Redesigning a nanobody against an Inh/Omp19 family protein

The target is a protease inhibitor Inh/Omp19 family protein from the Rhizobium/Agrobacterium group.

Target sequence: ASAPTTTAPMPGAEPGAMAANALDITKESMVGSWRVNGSCDMFLTLTNLGSGSRGGTRGCVGELTAMGSWEVAGKQVLLKDRSGNQLGSVYKTADNRFQGQTSTGQSISLSR

Starting nanobody, numbered sequentially along the chain: EVQLVESGGGLVQAGGSLRLSCVASGITISGHLMAWYRQPPGNERDWVATISPTRTKYADSVKGRFTVSRDNAKNTLYLQMNSLEPEDTATYYCWDDDSVIWGQGTLVTVSS

A model of the two together, with the target as the first chain:
């Protein structure tokens, strides 16, 4: 989705400009473990749960503790809880690098 | 206790064939979503093929040359690789999506 203004920018990035420059995502390439904000881990799998594909976090705090599913929507990865409610989204900025934010505006950086 | 162990890698001439095996122990892989990935030297791990009870999928770069299959009685996943090219040189990894585990990898080197 595009937006004319930003409400919760990530460090070092503008949501609209980064969305316009976001790289294509191959869902299968995201499988496995990712480091979240340098502090905790997220795992992503391809198993379909109805709400999206199975995933979760380990050692995270805050909103991402509830993550249980994910999906690729266009150039974004939607991070969702077990019931399918969106917790945040990220977009690809480089090989093995994603950036985005939670629904409340906290930054998310995925790397590996 | 739970392991995926790949084998069958080695040095092969361009145009040749190899069959990779991934033997599971400590789990039964029947019914699982399983996949093969490869990591070329200096690059990120790329998806190669996926198998589930209902379908198989292949990366465009390997369609028509590679075939994924499994033998439930032997608890083993296979990757038949034909018409190998130097660009297929990589460490090949087995992935069990249900258990969220990787194998240790088997090196395939394709020389021209």
């Amino acid at each position: 989705a595009s937006a004319p203004t930003t409400t919760a920018p990530m460090p070092g990035a503008e949501p609209g400009a980064m969305a316009a420059n976001a790289l294509d995502i191959t869902k299968e390439s995201m499988v496995g473990s990712w480091r979240v904000n340098g502090s905790c881990d997220m795992f992503l799998t391809l198993t379909n749960l109805g709400s999206g594909s199975r995933g979760g976090t380990r050692g995270c705090v805050g909103e991402l503790t509830a993550m249980g599913s994910w999906e690729v929507a266009g150039k974004q990865v939607l991070l969702k809880d077990r019931s399918g409610n969106q917790l945040g989204s990220v977009y690809k900025t480089a090989d093995n690098r994603f950036q985005g934010q939670t629904s409340t505006g906290q930054s998310i950086s995925l790397s590996r | 206790e739970v392991q995926l162990v790949e084998s069958g890698g080695g040095l092969v001439q361009a145009g040749g064939s190899l069959r990779l095996s991934c033997v599971a122990s400590g789990i039964t892989i029947s019914g699982h979503l399983m996949a093969w990935y490869r990591q070329p030297p200096g690059n990120e791990r790329d998806w190669v093929a996926t198998i589930s009870p209902t379908r198989t999928k292949y990366a465009d770069s390997v369609k028509g040359r590679f075939t994924v299959s499994r033998d439930n009685a032997k608890n083993t996943l296979y990757l038949q690789m034909n018409s190998l090219e130097p660009e297929d040189t990589a460490t090949y990894y087995c992935w069990d999506d249900d258990s969220v585990i990787w194998g240790q990898g088997t090196l395939v080197t394709v020389s021209s």

All structures and effects on binding here are computed, not measured.

1. L33I and R55K alter the binder's CDR1 and CDR2, where Leu33 rests on target Leu46 and Arg55 has no lasting contact. Should they go into affinity maturation? Prediction: No; they seem to undermine binding severely. No reliable pose emerges. Isoleucine's branching may fit poorly against Leu46, but the two effects cannot be separated.

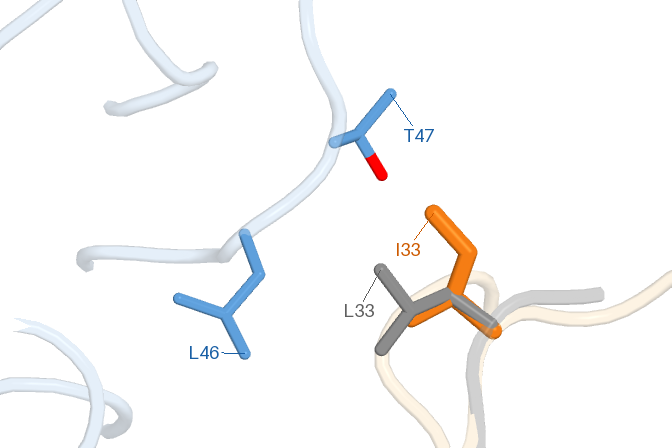
L33I near target Leu46 and Thr47, with the old side chain gray, the new one orange and target residues blue. The close-ups each come from a single predicted structure, whose polar contacts are dashed; the discussion ignores those that don't recur across predictions.

2. L33Y changes the leucine touching target Leu46, and V100I changes a CDR3 valine lying against target Phe43 and Thr45. Does this variant enhance binding? Prediction: No, it reduces binding sharply. The complex cannot be placed confidently. Both side chains grow, so crowding is possible at either site.

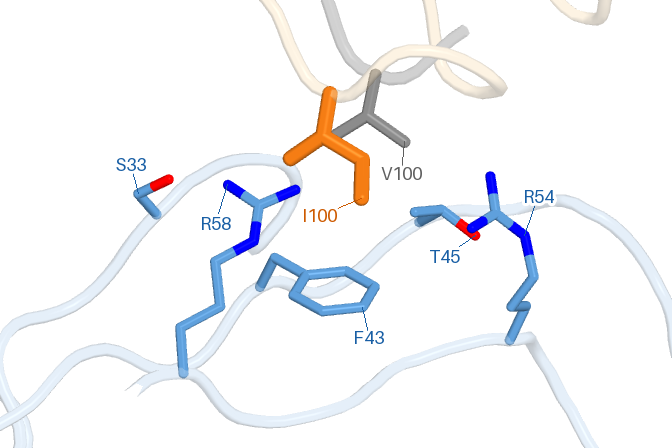
V100I near target Phe43, Thr45 and Arg54.

3. W95L and D97T both alter CDR3. Binder Trp95 covers target Val31 and Gly32. Binder Asp97 packs against target Thr45 and Leu46, and hydrogen-bonds to Thr45, Thr47 and the backbone of Leu46 and Thr47; its own backbone bonds to target Arg54. How is the favourability of binding affected? Prediction: It drops steeply. No dependable pose remains, perhaps because a broad ring and a hydrogen-bonding carboxylate disappear together.

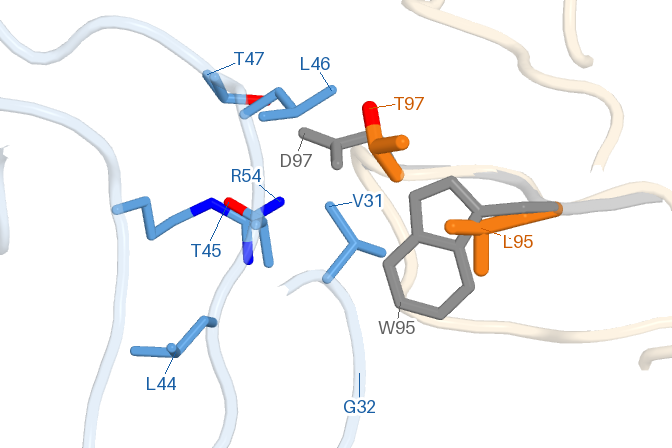
W95L and D97T overlaid on the earlier pose, near target Val31, Gly32, Thr45 and Thr47.

4. S30A replaces a CDR1 serine with no steady contact, and L33Y replaces the leucine against target Leu46. Is the variant affinity-enhancing, affinity-reducing or neutral? Prediction: Affinity-reducing. Ala30 also stays clear of the target. Tyr33 reaches target Leu46 and Thr47, but binder Val100 loses target Thr45, so the larger ring may shift the fit.

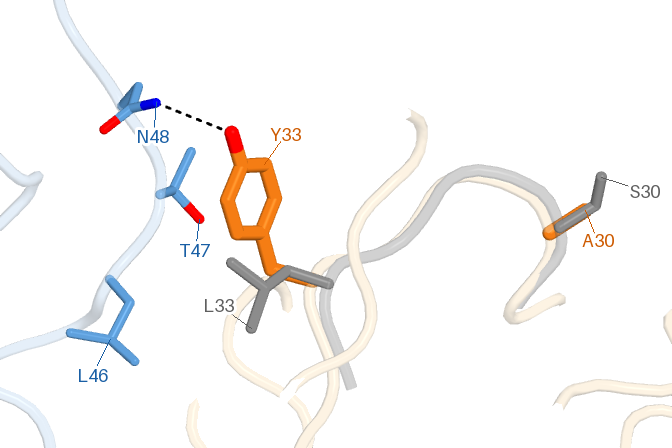
S30A and L33Y, with target Leu46, Thr47 and Asn48.

5. D97Y and D98E change neighbouring binder aspartates: Asp97 bonds to the target's Thr45–Thr47 loop, and both bond through their backbones to target Arg54. Is the variant at least as good as the best design so far? Prediction: No, it falls far short. Its placement is uncertain. Tyrosine is probably too bulky to reproduce Asp97's bonds.

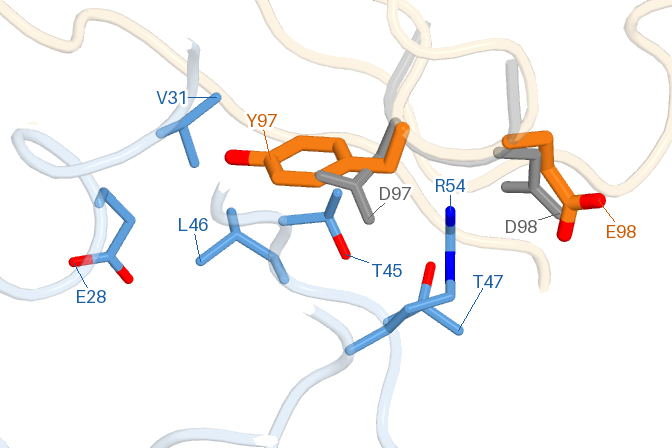
D97Y and D98E overlaid on the earlier pose, near target Thr45, Thr47 and Arg54.

6. L33K and V100L replace the binder residues packed against target Leu46 and against Phe43 and Thr45, respectively. Do they strengthen or weaken the complex? Prediction: They weaken it greatly. No convincing pose is found. A charge beside greasy Leu46 could be costly, as could the altered branching at 100.

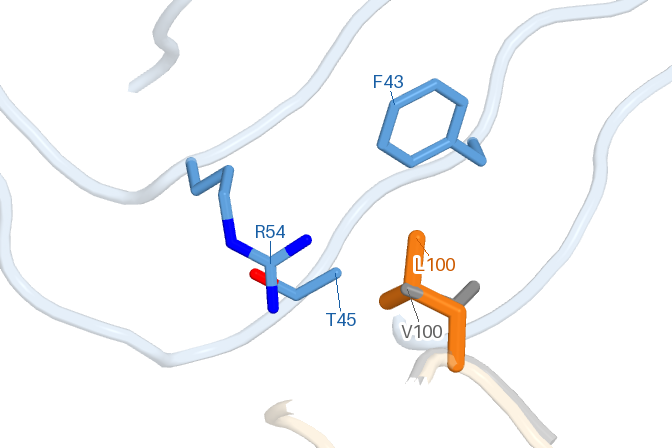
V100L overlaid on the earlier pose, near target Phe43, Thr45 and Arg54.

7. D97G and V100A shorten binder Asp97, bonded to the target's Thr45–Thr47 loop, and Val100, lying on target Phe43 and Thr45. Should they be taken forward? Prediction: No; they seem to undermine binding badly. The pose becomes unreliable, plausibly because both polar and nonpolar contacts are stripped away.

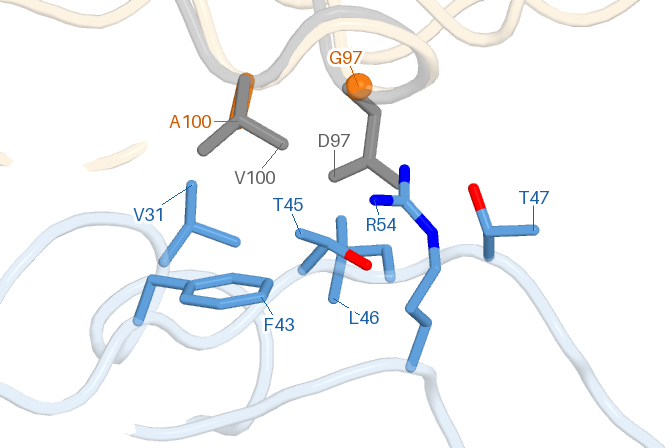
D97G and V100A overlaid on the earlier pose, near target Phe43, Thr45 and Thr47.

8. D97N and D98T neutralise the binder aspartates facing the target's Thr45–Thr47 loop and Arg54. Does this variant enhance binding? Prediction: No, it reduces binding substantially. No trustworthy complex results. Asparagine resembles aspartate in size but swaps an acceptor oxygen for a donor group, which may disrupt the hydrogen bonds. Thr98 could also contribute.

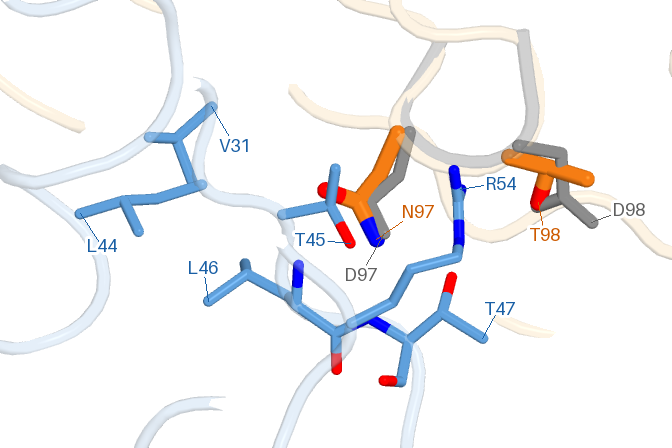
D97N and D98T overlaid on the earlier pose, near target Thr45, Thr47 and Arg54.

9. D98L changes the binder aspartate whose backbone bonds to target Arg54, and V100I changes the valine on target Phe43 and Thr45. What happens to the favourability of binding? Prediction: It goes up, and both replacements enter the best design so far. Leu98 and Ile100 keep the same contacts, leaving the gain unexplained, though extra nonpolar surface may help. Since Ile100 is tolerated here, Tyr33 becomes the likelier problem in round 2.

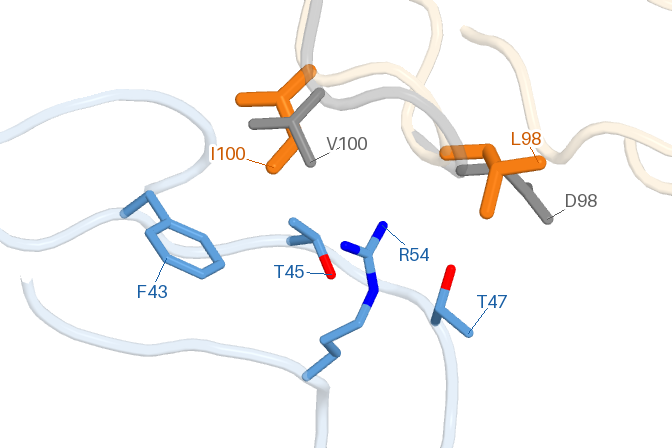
D98L and V100I near target Phe43, Thr45, Thr47 and Arg54.

10. L33Y replaces the leucine on target Leu46, while T54K replaces a CDR2 threonine without a stable contact. Is this affinity-enhancing, affinity-reducing or neutral? Prediction: Strongly affinity-reducing. Tyr33 touches target Leu46 and Thr47, and Lys54 finds no steady partner. Binder Tyr37 loses its packing on target Glu28, and binder Trp102 loses target Val31. As in round 4, the ring may gain locally while disturbing the fit elsewhere.

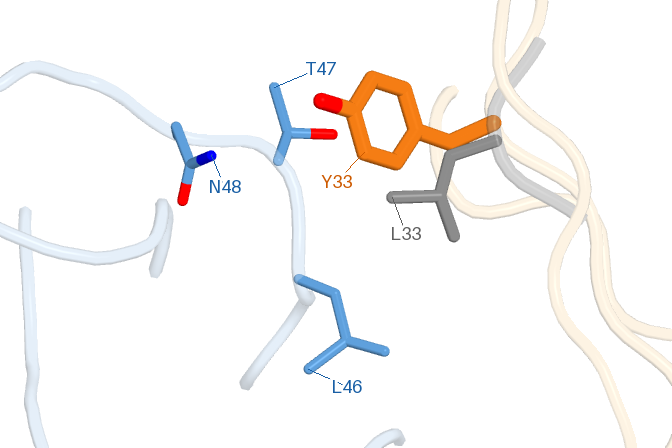
L33Y near target Leu46, Thr47 and Asn48.

11. D97E lengthens the binder aspartate bonded to the target's Thr45–Thr47 loop, and I100T changes the isoleucine against target Phe43 and Thr45. Does the variant at least match the best design so far? Prediction: No, it falls well short. There is no credible pose. Glutamate may overshoot the bonding partners, while threonine brings a hydroxyl to a nonpolar contact.

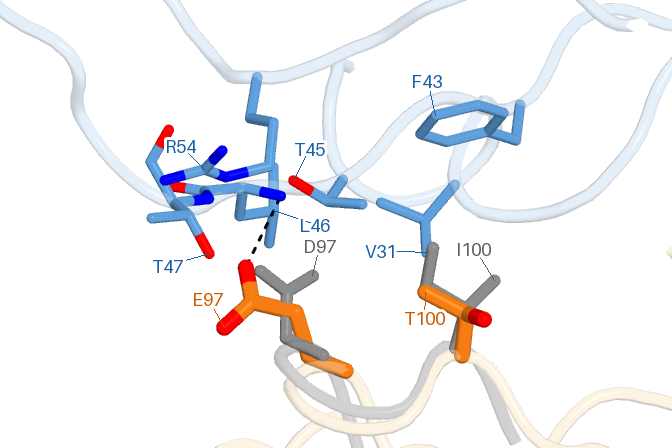
D97E and I100T near target Phe43, Thr45 and Thr47.

12. D97L and I100T change the same binder residues, which meet the target's Thr45–Thr47 loop and Phe43. Do they strengthen or weaken the complex? Prediction: They weaken it greatly. The binding mode is unresolved. Leucine's side chain cannot hydrogen-bond, a likely cost, although Thr100 may share the blame.

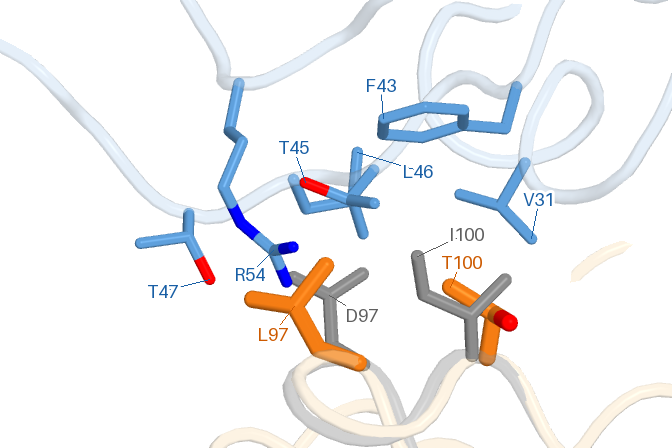
D97L and I100T overlaid on the earlier pose, near target Phe43, Thr45 and Thr47.

13. W95R replaces the binder ring over target Val31 and Gly32, and D97Y replaces the aspartate at the target's Thr45–Thr47 loop. Do they belong in affinity maturation? Prediction: No; they seem to undermine binding severely. No pose is dependable. Arginine would put charge on a nonpolar patch, and tyrosine may crowd the loop.

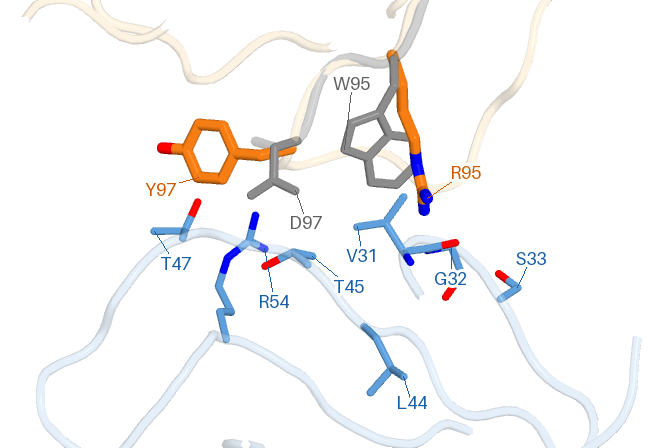
W95R and D97Y overlaid on the earlier pose, near target Val31, Gly32, Thr45 and Thr47.

14. T50Y changes a CDR2 threonine that only grazes target Leu46, and L98W changes the leucine whose backbone bonds to target Arg54. Does this variant enhance binding? Prediction: Yes, it enhances binding, and both replacements are kept. Tyr50 packs against target Glu28 and Leu46. Trp98 retains the backbone bond and lies against target Thr47 and Arg54. The rings probably cover previously unused surface, though neither is tested alone.

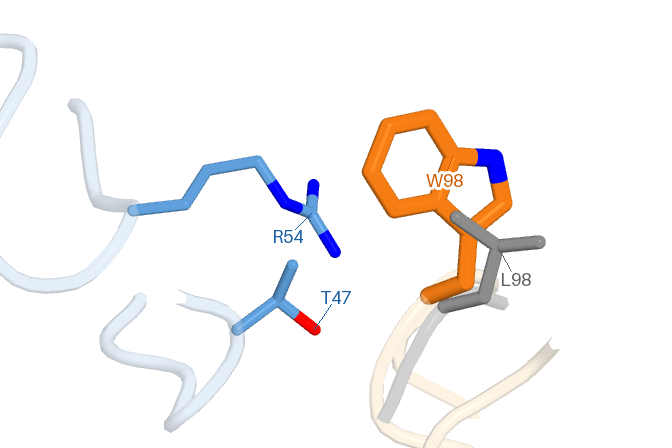
L98W near target Thr47 and Arg54.

15. D97G removes the binder side chain bonded to the target's Thr45–Thr47 loop, and W98E replaces the ring on target Thr47 and Arg54. How does the favourability of binding respond? Prediction: It goes down sharply. The pose is uncertain. Any attraction between glutamate and Arg54 apparently cannot offset the missing carboxylate and ring.

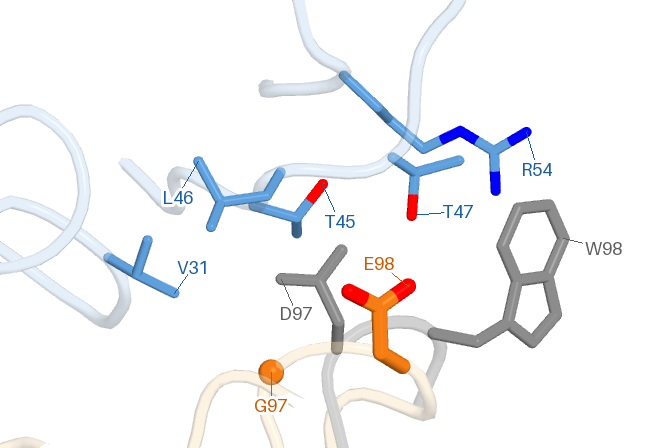
D97G and W98E near target Thr45, Thr47 and Arg54.

16. W95V and I100Q replace the binder residues covering target Val31 and Gly32, and Phe43 and Thr45, respectively. How should their effect on affinity be classified? Prediction: Strongly affinity-reducing. No reliable complex appears. Valine may leave a gap, and polar glutamine may suit Phe43 poorly.

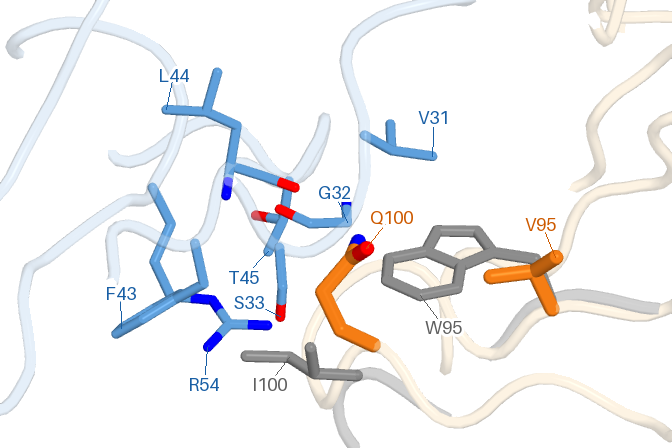
W95V and I100Q overlaid on the earlier pose, near target Val31, Gly32, Phe43 and Thr45.

17. W95S and I100M change binder Trp95, over target Val31 and Gly32, and Ile100, against target Phe43 and Thr45. Does the variant clear the bar set by the best design so far? Prediction: No, it falls far short. It cannot be positioned confidently. Serine probably covers too little surface, and flexible methionine may pack less snugly.

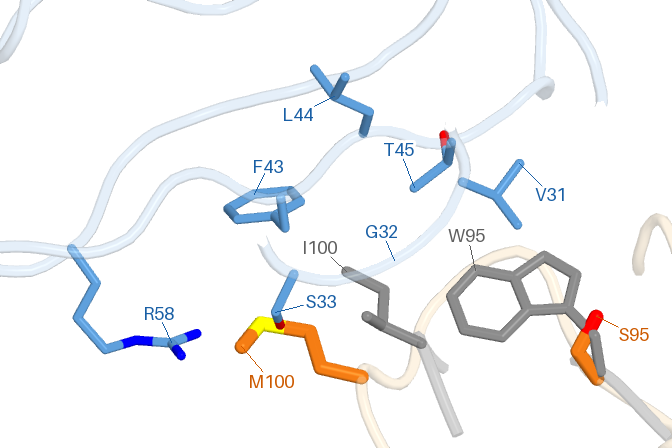
W95S and I100M overlaid on the earlier pose, near target Val31, Gly32, Phe43 and Thr45.

The best design overall comes from round 14 and carries T50Y, D98W and V100I. It is predicted to bind far better than the starting nanobody, with moderate confidence in the modelled interface.

Final sequence: EVQLVESGGGLVQAGGSLRLSCVASGITISGHLMAWYRQPPGNERDWVAYISPTRTKYADSVKGRFTVSRDNAKNTLYLQMNSLEPEDTATYYCWDDWSIIWGQGTLVTVSS

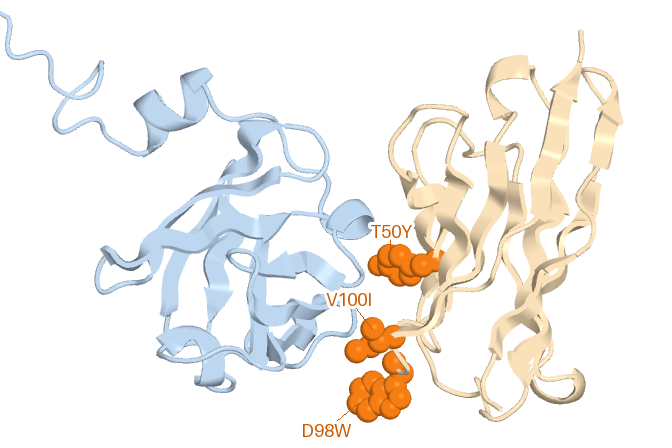
The final complex, with the target pale blue, the binder pale orange and side chains that differ from the start as orange spheres.

Against this target, the predictions favour keeping binder Asp97, a short hydrogen-bond acceptor for the target's Thr45–Thr47 loop, and Trp95, a broad cover for target Val31 and Gly32. They also favour leucine at binder position 33 against target Leu46, and a beta-branched nonpolar residue, isoleucine or valine, at 100 against target Phe43 and Thr45. Aromatic rings appear welcome at binder positions 50 and 98, reaching target Glu28 and Leu46, and Thr47 and Arg54, respectively.

Other binder contacts persist untested: Tyr37, Trp47 and a Lys57 salt bridge engage target Glu28, Trp102 touches target Val31, and Glu44 sits near the like-charged target Asp95.

The predictions argue against replacing binder Asp97 or Trp95, adding bulk or charge at 33, and making 100 small or polar. Because every round pairs replacements, these preferences for single positions remain inferences.